Recognition of an Iodobacter LigA Domain Protein by a Nanobody

A leucine set among aspartates marks a largely helical site on the target, an extradiol ring-cleavage dioxygenase LigAB LigA subunit domain-containing protein from Iodobacter. The binder is a nanobody of 116 residues. Nothing here comes from an assay: structures and effects on binding alike are computed.

Target sequence: MNEITSVSLKHEKIRKNLNYRILMQIRDEMIRDPALAMAEYGIHPADVDLLRDGDVEDLKAIADRMTSPIFKLKPISALQQGYGVNMVVFHEMRDAENA

Starting nanobody: EVQLVESGGGLVQAGGSLGLSCSASGLISSVDYTGWYRQAPGKQREFVARIWIIGFISYADTVKGRFTISRDNAKNTVYLQMNSLKPEDTAVYYCSSSENRYNKYWGQGTLVTVSS

Folding the sequences together gives this model.
Amino acid sequence: MNEITSVSLKHEKIRKNLNYRILMQIRDEMIRDPALAMAEYGIHPADVDLLRDGDVEDLKAIADRMTSPIFKLKPISALQQGYGVNMVVFHEMRDAENA
Amino acid sequence: EVQLVESGGGLVQAGGSLGLSCSASGLISSVDYTGWYRQAPGKQREFVARIWIIGFISYADTVKGRFTISRDNAKNTVYLQMNSLKPEDTAVYYCSSSENRYNKYWGQGTLVTVSS
Repeated sequence: MNEITSVSLKHEKIRKNLNYRILMQIRDEMIRDPALAMAEYGIHPADVDLLRDGDVEDLKAIADRMTSPIFKLKPISALQQGYGVNMVVFHEMRDAENA
Repeated sequence: EVQLVESGGGLVQAGGSLGLSCSASGLISSVDYTGWYRQAPGKQREFVARIWIIGFISYADTVKGRFTISRDNAKNTVYLQMNSLKPEDTAVYYCSSSENRYNKYWGQGTLVTVSS
């Protein structure tokens, strides 16, 4: 096993564990307030039962199939520019589904 | 009301394969998922595999790569293909379905015995 392969496997494991922890948080919010969580995280209606009612094994399986981080940061510098402040806030709420 | 009937249990040698089926009757369109659980003598019942109505599948770590769950919607039947069986897989296997988060239905179970 070469060093490049070992580093890639370690990075993949770290990403999957991060995604799993985020999914657990999303489930907790789906249990507490489904309508708010769906809007905040852009949850597709077909996935509601799985994300809200799934147990540890379901969330782990979801995270194991992901090949990238579940979220993407929007440019932090853009938050300070004031480009259509109301529009930016509104689109960030909607665009969370595209991250 | 949903009624579940398991079949396919039996005796098999270690390293062998066995297929289980779970046939459902009644109002199954309201079921969120169907899964397999197992209980060995003197142990607590444990999760094996689950298939959600949207097609998402989950496995217990102990069976991942060896067991395959699948669904035939036309026959209202869920299958569990068990390969590379080990003596530790010996248990009564139960089919279970969950309806609307609050109602769970259980079959009577089918015994799987894996001899060394």

Numbering runs sequentially along each chain and follows no antibody convention. Each variant is made from the best design so far, called the incumbent, and compared with it.

(1) The replacement I57L alters CDR2 of the starting design, whose placement on the target is too uncertain to assign contacts to I57. Predicted affinity, with the incumbent as reference, is maintained. L57 only grazes target A61, and exchanging one aliphatic isomer for another seems to matter little. I57 stays.

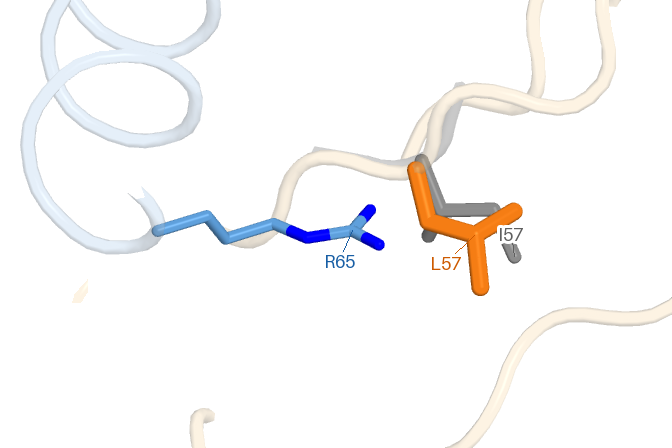
The I57L replacement is shown with target R65, with the old side chain gray, the new one orange and target residues blue. Here and below, any dashes link polar atoms that lie close in one sampled model; the text goes by what most predictions agree on, which may be fewer bonds.

(2) S58Y puts a large aromatic ring in place of a CDR2 serine whose contacts are likewise unknown. Swapping it in is predicted to leave the nanobody a weaker binder. The variant has no reliable placement either, so contacts cannot explain the decline. S58 stays.

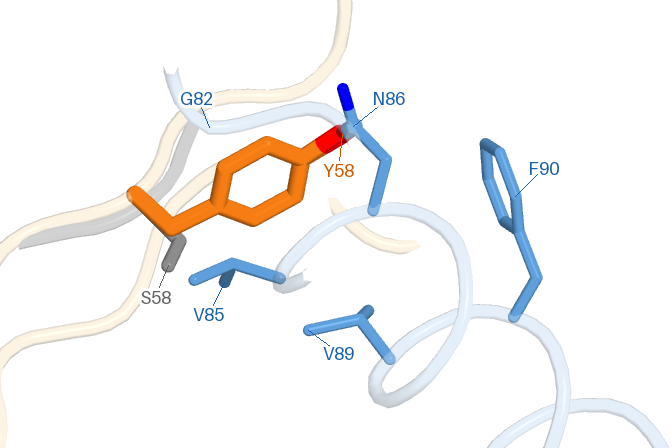
S58Y is shown with target G82, V85, N86, V89 and F90, the old binder being laid onto the new pose.

(3) V31I lengthens a CDR1 valine that has no established partner. The computed binding of this variant is on par with that of the incumbent. The isoleucine finds no lasting contact with the target, which may be why the extra carbon makes no difference, and it is not adopted.

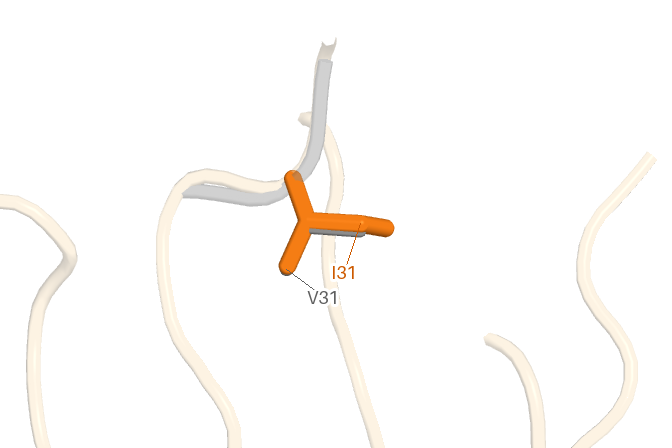
V31I is shown with no target residue near enough to draw.

(4) I54N exchanges a CDR2 isoleucine, also without assignable contacts, for a polar amide. The variant probably binds more strongly, by prediction. N54 rests against target A46 and forms a hydrogen bond with target D47. An amide can donate a hydrogen bond to a carboxylate and a hydrocarbon cannot, which plausibly helps locate the loop. This variant becomes the incumbent.

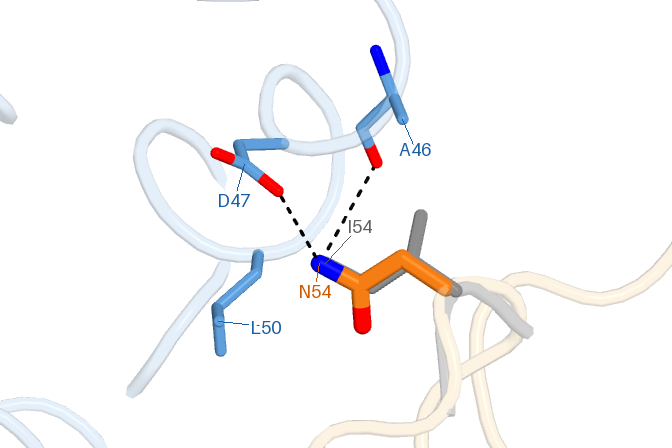
I54N is shown with target A46, D47 and L50, the old binder being laid onto the new pose.

(5) W52L and F56Y are made together in CDR2. W52 lies across target D49, L50, D53, G54 and D58 and hydrogen-bonds to D58, while F56 sits against target L50, A61, I62 and R65. The pair is expected to weaken the complex greatly. The variant can no longer be placed with confidence. Leucine lacks the indole's breadth and its donor, and tyrosine brings a hydroxyl to a mostly nonpolar patch; either could be responsible. Neither is kept.

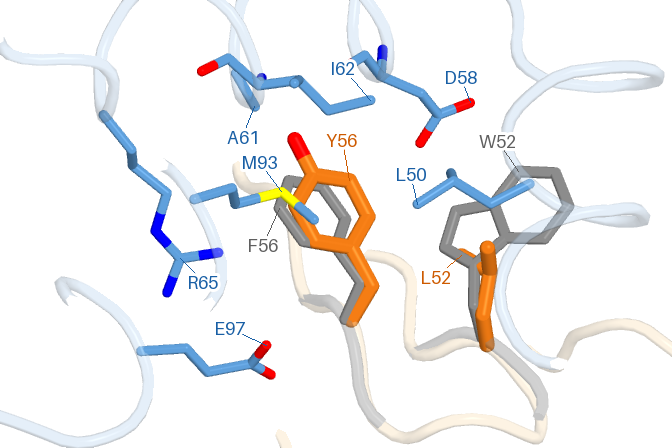
W52L and F56Y are laid onto the earlier design's pose, with target L50, D58, A61, I62, R65, M93 and E97.

(6) N54T substitutes threonine for the asparagine that touches target A46 and hydrogen-bonds to target D47. Predicted affinity decreases sharply relative to the incumbent. No dependable binding geometry emerges, but the shorter, β-branched threonine may be unable to reach D47 as the amide does. N54 is retained.

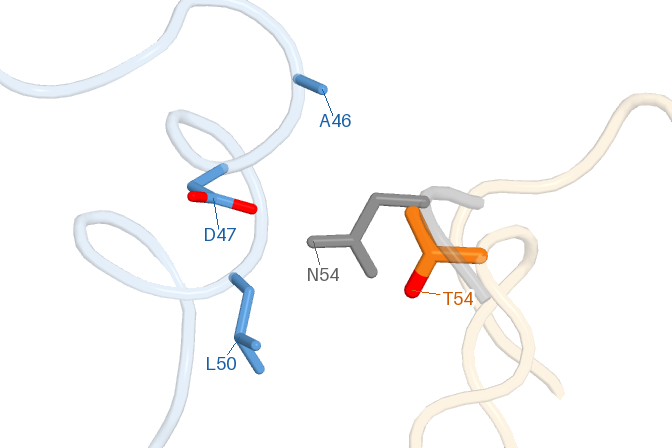
N54T is shown with target A46, D47 and L50.

(7) D32I replaces a CDR1 aspartate that touches target D49 and lies near the like charges of both D49 and target D53. The exchange is predicted to make the nanobody a stronger binder. I32 nestles against both aspartates. Elsewhere, binder K64 gains a salt bridge with target D64, and binder R101 meets target I31. Relief of charge repulsion is the likely cause, and the variant becomes the incumbent.

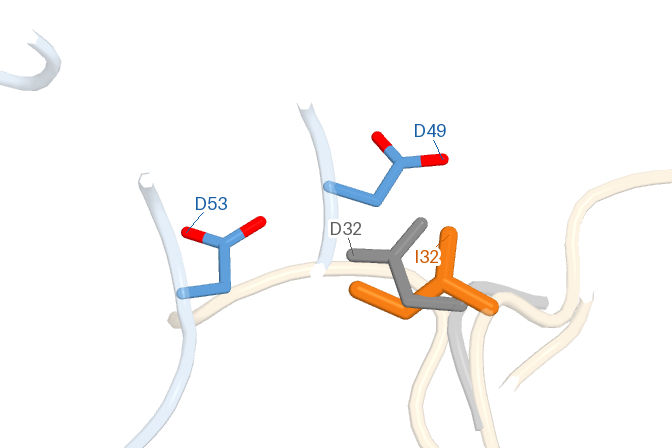
D32I is shown with target D49 and D53.

(8) F56L puts an aliphatic side chain in place of the ring that contacts target L50, A61, I62 and R65. Modelled binding is far weaker than that of the incumbent. The variant's position on the target becomes uncertain. Hydrophobicity alone appears insufficient here, perhaps because leucine cannot cover the patch as a flat ring does. F56 stays.

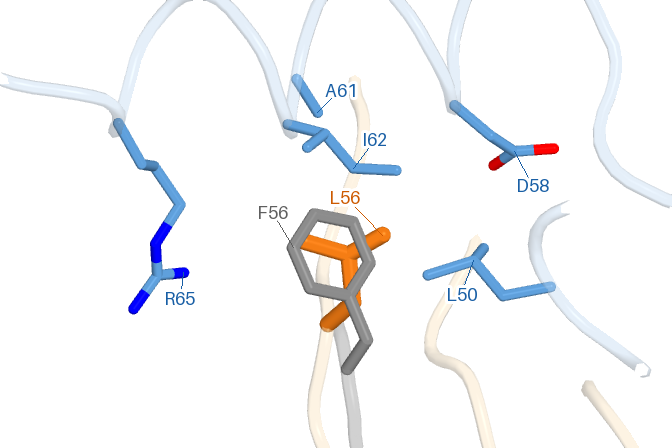
F56L is shown with target L50, D58, A61, I62 and R65.

(9) N54T is now made in the I32 background, where N54 touches target A46 and hydrogen-bonds to both the A46 backbone and target D47. The variant is predicted to bind much less strongly. T54 merely brushes A46 and makes neither bond, while binder R101 trades its salt bridge with target D53 for a backbone hydrogen bond. Loss of the amide's bonding is the simplest reading, and N54 remains.

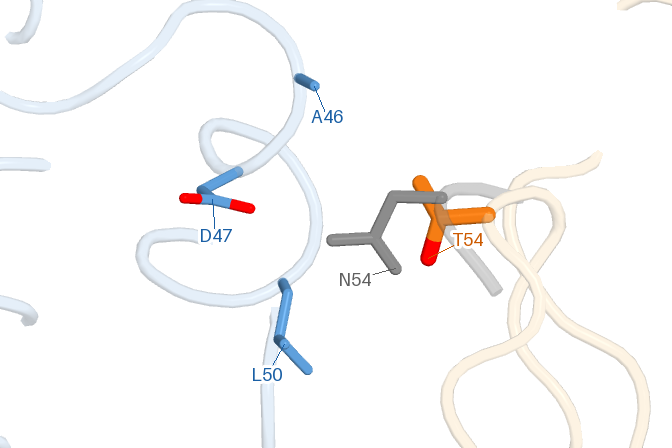
N54T is shown beside target A46, D47 and L50.

(10) F56W enlarges the ring that lies against target L50, A61, I62 and R65. It is expected to weaken the complex considerably. W56 touches the same residues, but binder I57 loses its backbone hydrogen bond to target R65, and binder R101 its salt bridge with target D53. The bulkier indole may be accommodated only by displacing the surrounding interface. F56 is kept.

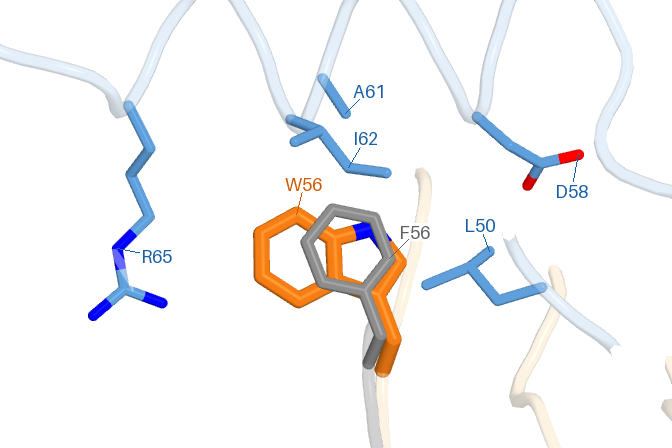
F56W is shown with target L50, D58, A61, I62 and R65.

(11) I53N and S58R come together in CDR2, where I53 scarcely reaches target D49, and S58 touches and hydrogen-bonds to target D58. Predicted affinity increases over that of the incumbent. N53 hydrogen-bonds to D49, while R58 forms salt bridges with target D55 and D58 and lies along target E57, D58 and A61. In exchange, binder framework residue F47 leaves E57, binder W52 loses its hydrogen bond to D58, and binder N54 its bond to the target A46 backbone. Both new side chains suit an acidic surface, so neither can be credited alone. Both are carried forward.

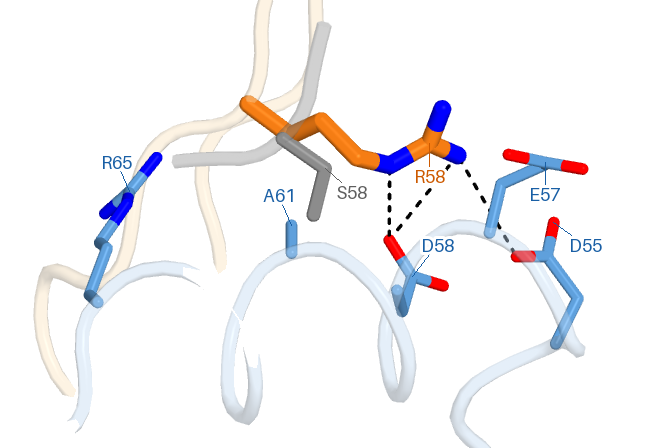
S58R is shown with target D55, E57, D58, A61 and R65.

(12) E99T removes a negative charge from a CDR3 position that has no persistent target contact. Swapping it in is predicted to leave an equally good binder. T99 also stays unengaged, suggesting that a charge away from the contact surface matters little. The incumbent stands.

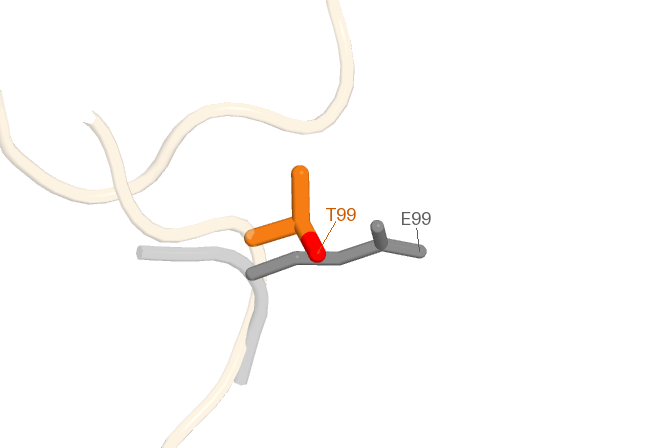
E99T is shown with no target residue within drawing distance.

(13) R50Y and R58F turn two CDR2 arginines into aromatic residues. Each arginine forms salt bridges with target D55 and D58, and R58 also lies along target E57, D58 and A61. The computed binding of this variant is far weaker than the incumbent's. It has no trustworthy placement, plausibly because those aspartates lose their countercharges, although the two replacements cannot be weighed separately. Both arginines stay.

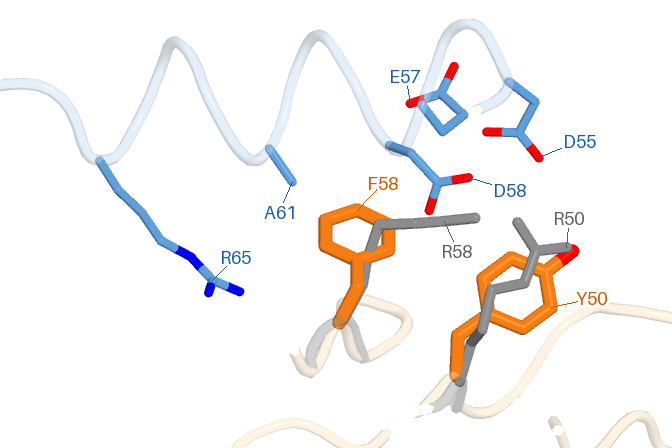
R50Y and R58F are laid onto the earlier design's pose, with target D55, E57, D58, A61 and R65.

(14) N103I places a hydrophobic side chain in CDR3, where the asparagine makes no consistent contact. The variant is predicted to bind about as strongly as the incumbent. I103 finds no steady partner either, so its nonpolar surface presumably goes unused. It is not adopted.

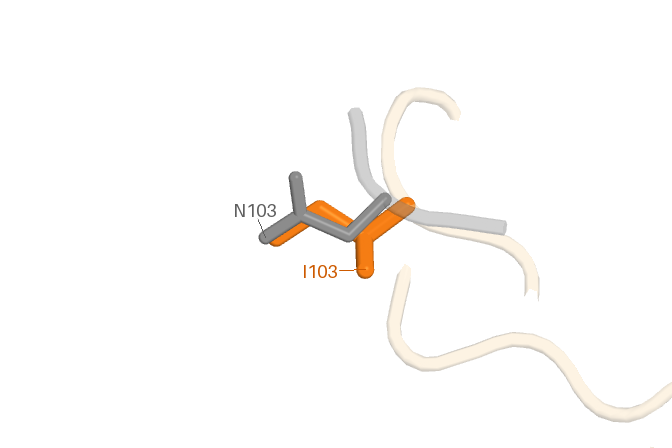
N103I is shown with no target residue close enough to include.

(15) N54T is made with N53 and R58 in place, N54 still resting on target A46 and hydrogen-bonding to target D47. It is expected to weaken the complex severely. T54 skims A46 without bonding to D47, and binder W52 loses contact with target D53. The same result in three backgrounds points to a need for the amide's reach and shape. N54 is retained.

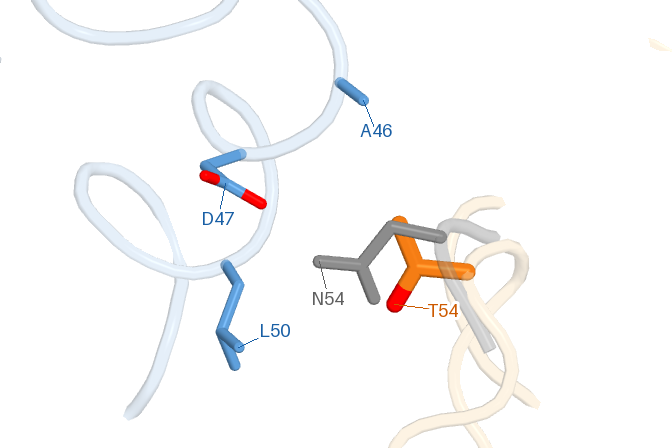
N54T is shown near target A46, D47 and L50.

(16) I32T puts a smaller, polar residue where the CDR1 isoleucine meets target D49 and D53. Predicted affinity is maintained. T32 touches only D49, and binder R101 loses its salt bridge with D53. This suggests that the earlier gain at this position owes more to removing the charge than to adding a hydrocarbon, and that loss of the R101 bridge does not alone explain variants 9 and 10. I32 stays.

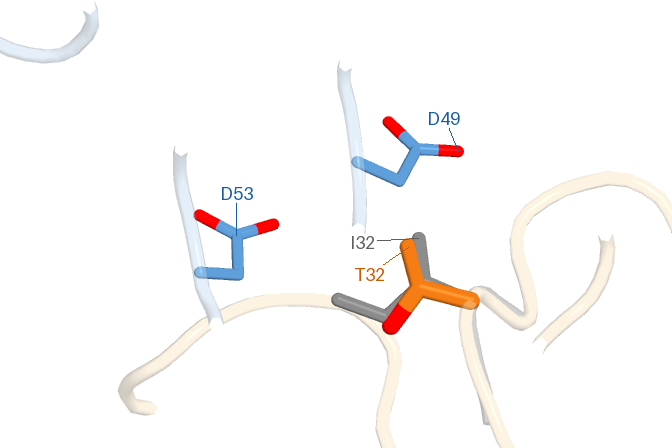
I32T is shown with target D49 and D53.

(17) F56G and R58I are combined. F56 covers target L50, A61, I62 and R65, while R58 pairs with target D55 and D58 and also touches E57 and A61. The double exchange is predicted to leave a much weaker binder, one that cannot be placed reliably. Lost ring packing, a more flexible loop and lost charge pairing could each contribute. Neither replacement is kept.

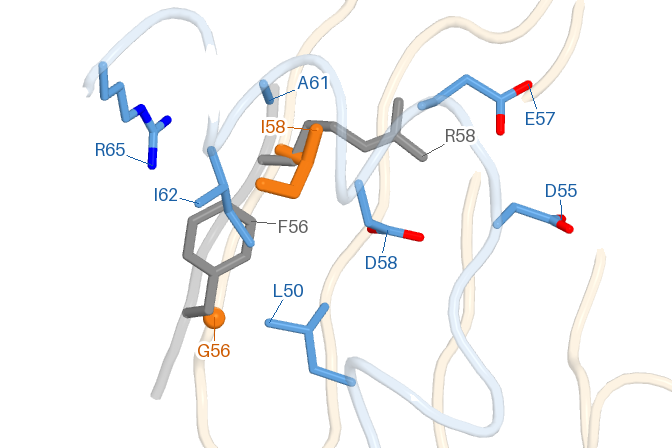
F56G and R58I are shown with target L50, D55, E57, D58, A61, I62 and R65.

(18) N100S shortens a CDR3 asparagine that makes only glancing contact with target D53. Modelled binding is on par with that of the incumbent. S100 touches D53 just as lightly, as seems natural for a position at the rim, and N100 stays.

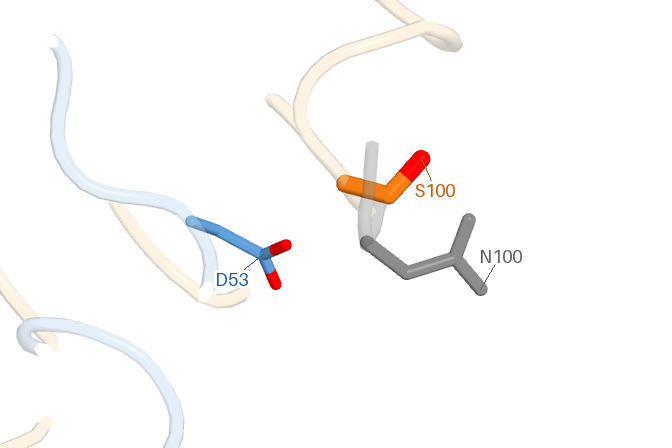
N100S is shown with target D53.

The best design overall is variant 11, which carries D32I, I53N, I54N and S58R. It is predicted to bind far better than the starting nanobody, with a confidently modelled interface.

Final nanobody: EVQLVESGGGLVQAGGSLGLSCSASGLISSVIYTGWYRQAPGKQREFVARIWNNGFIRYADTVKGRFTISRDNAKNTVYLQMNSLKPEDTAVYYCSSSENRYNKYWGQGTLVTVSS

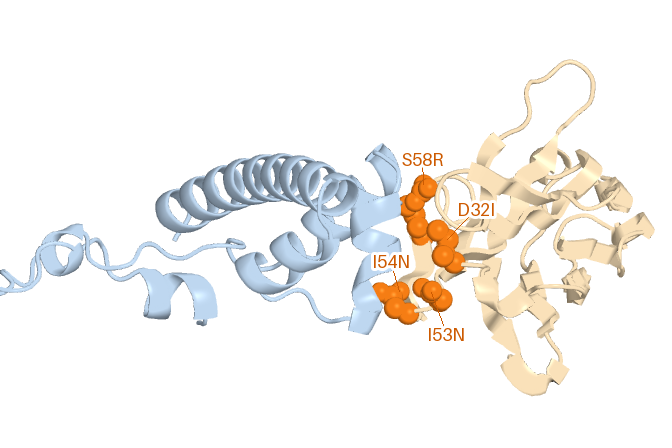
The whole final complex is shown with the target pale blue, the binder pale orange and the side chains that differ from the start as orange spheres.

The predictions favor a binder that engages this acidic site chiefly through CDR2, with an aromatic center bordered by donors and positive charges. Binder position 56 prefers phenylalanine against target L50, A61, I62 and R65, and position 54 prefers asparagine directed at target D47. The favored design also has W52 spread over target L50 and its neighbors, N53 bonded to target D49, and R50 and R58 paired with target D55 and D58, although these residues are tested only in double replacements. Binder I57 adds a backbone hydrogen bond to target R65, and binder R101 meets target I31 and D53.

At binder position 32, facing target D49 and D53, the predictions favor an uncharged side chain, either isoleucine or threonine. They are indifferent to the replacements tried at binder positions 31, 57, 99, 100 and 103. They disfavor aspartate at 32, the β-branched isoleucine and threonine at 54, leucine or tryptophan at 56, and exchanging the arginine pair for aromatic rings.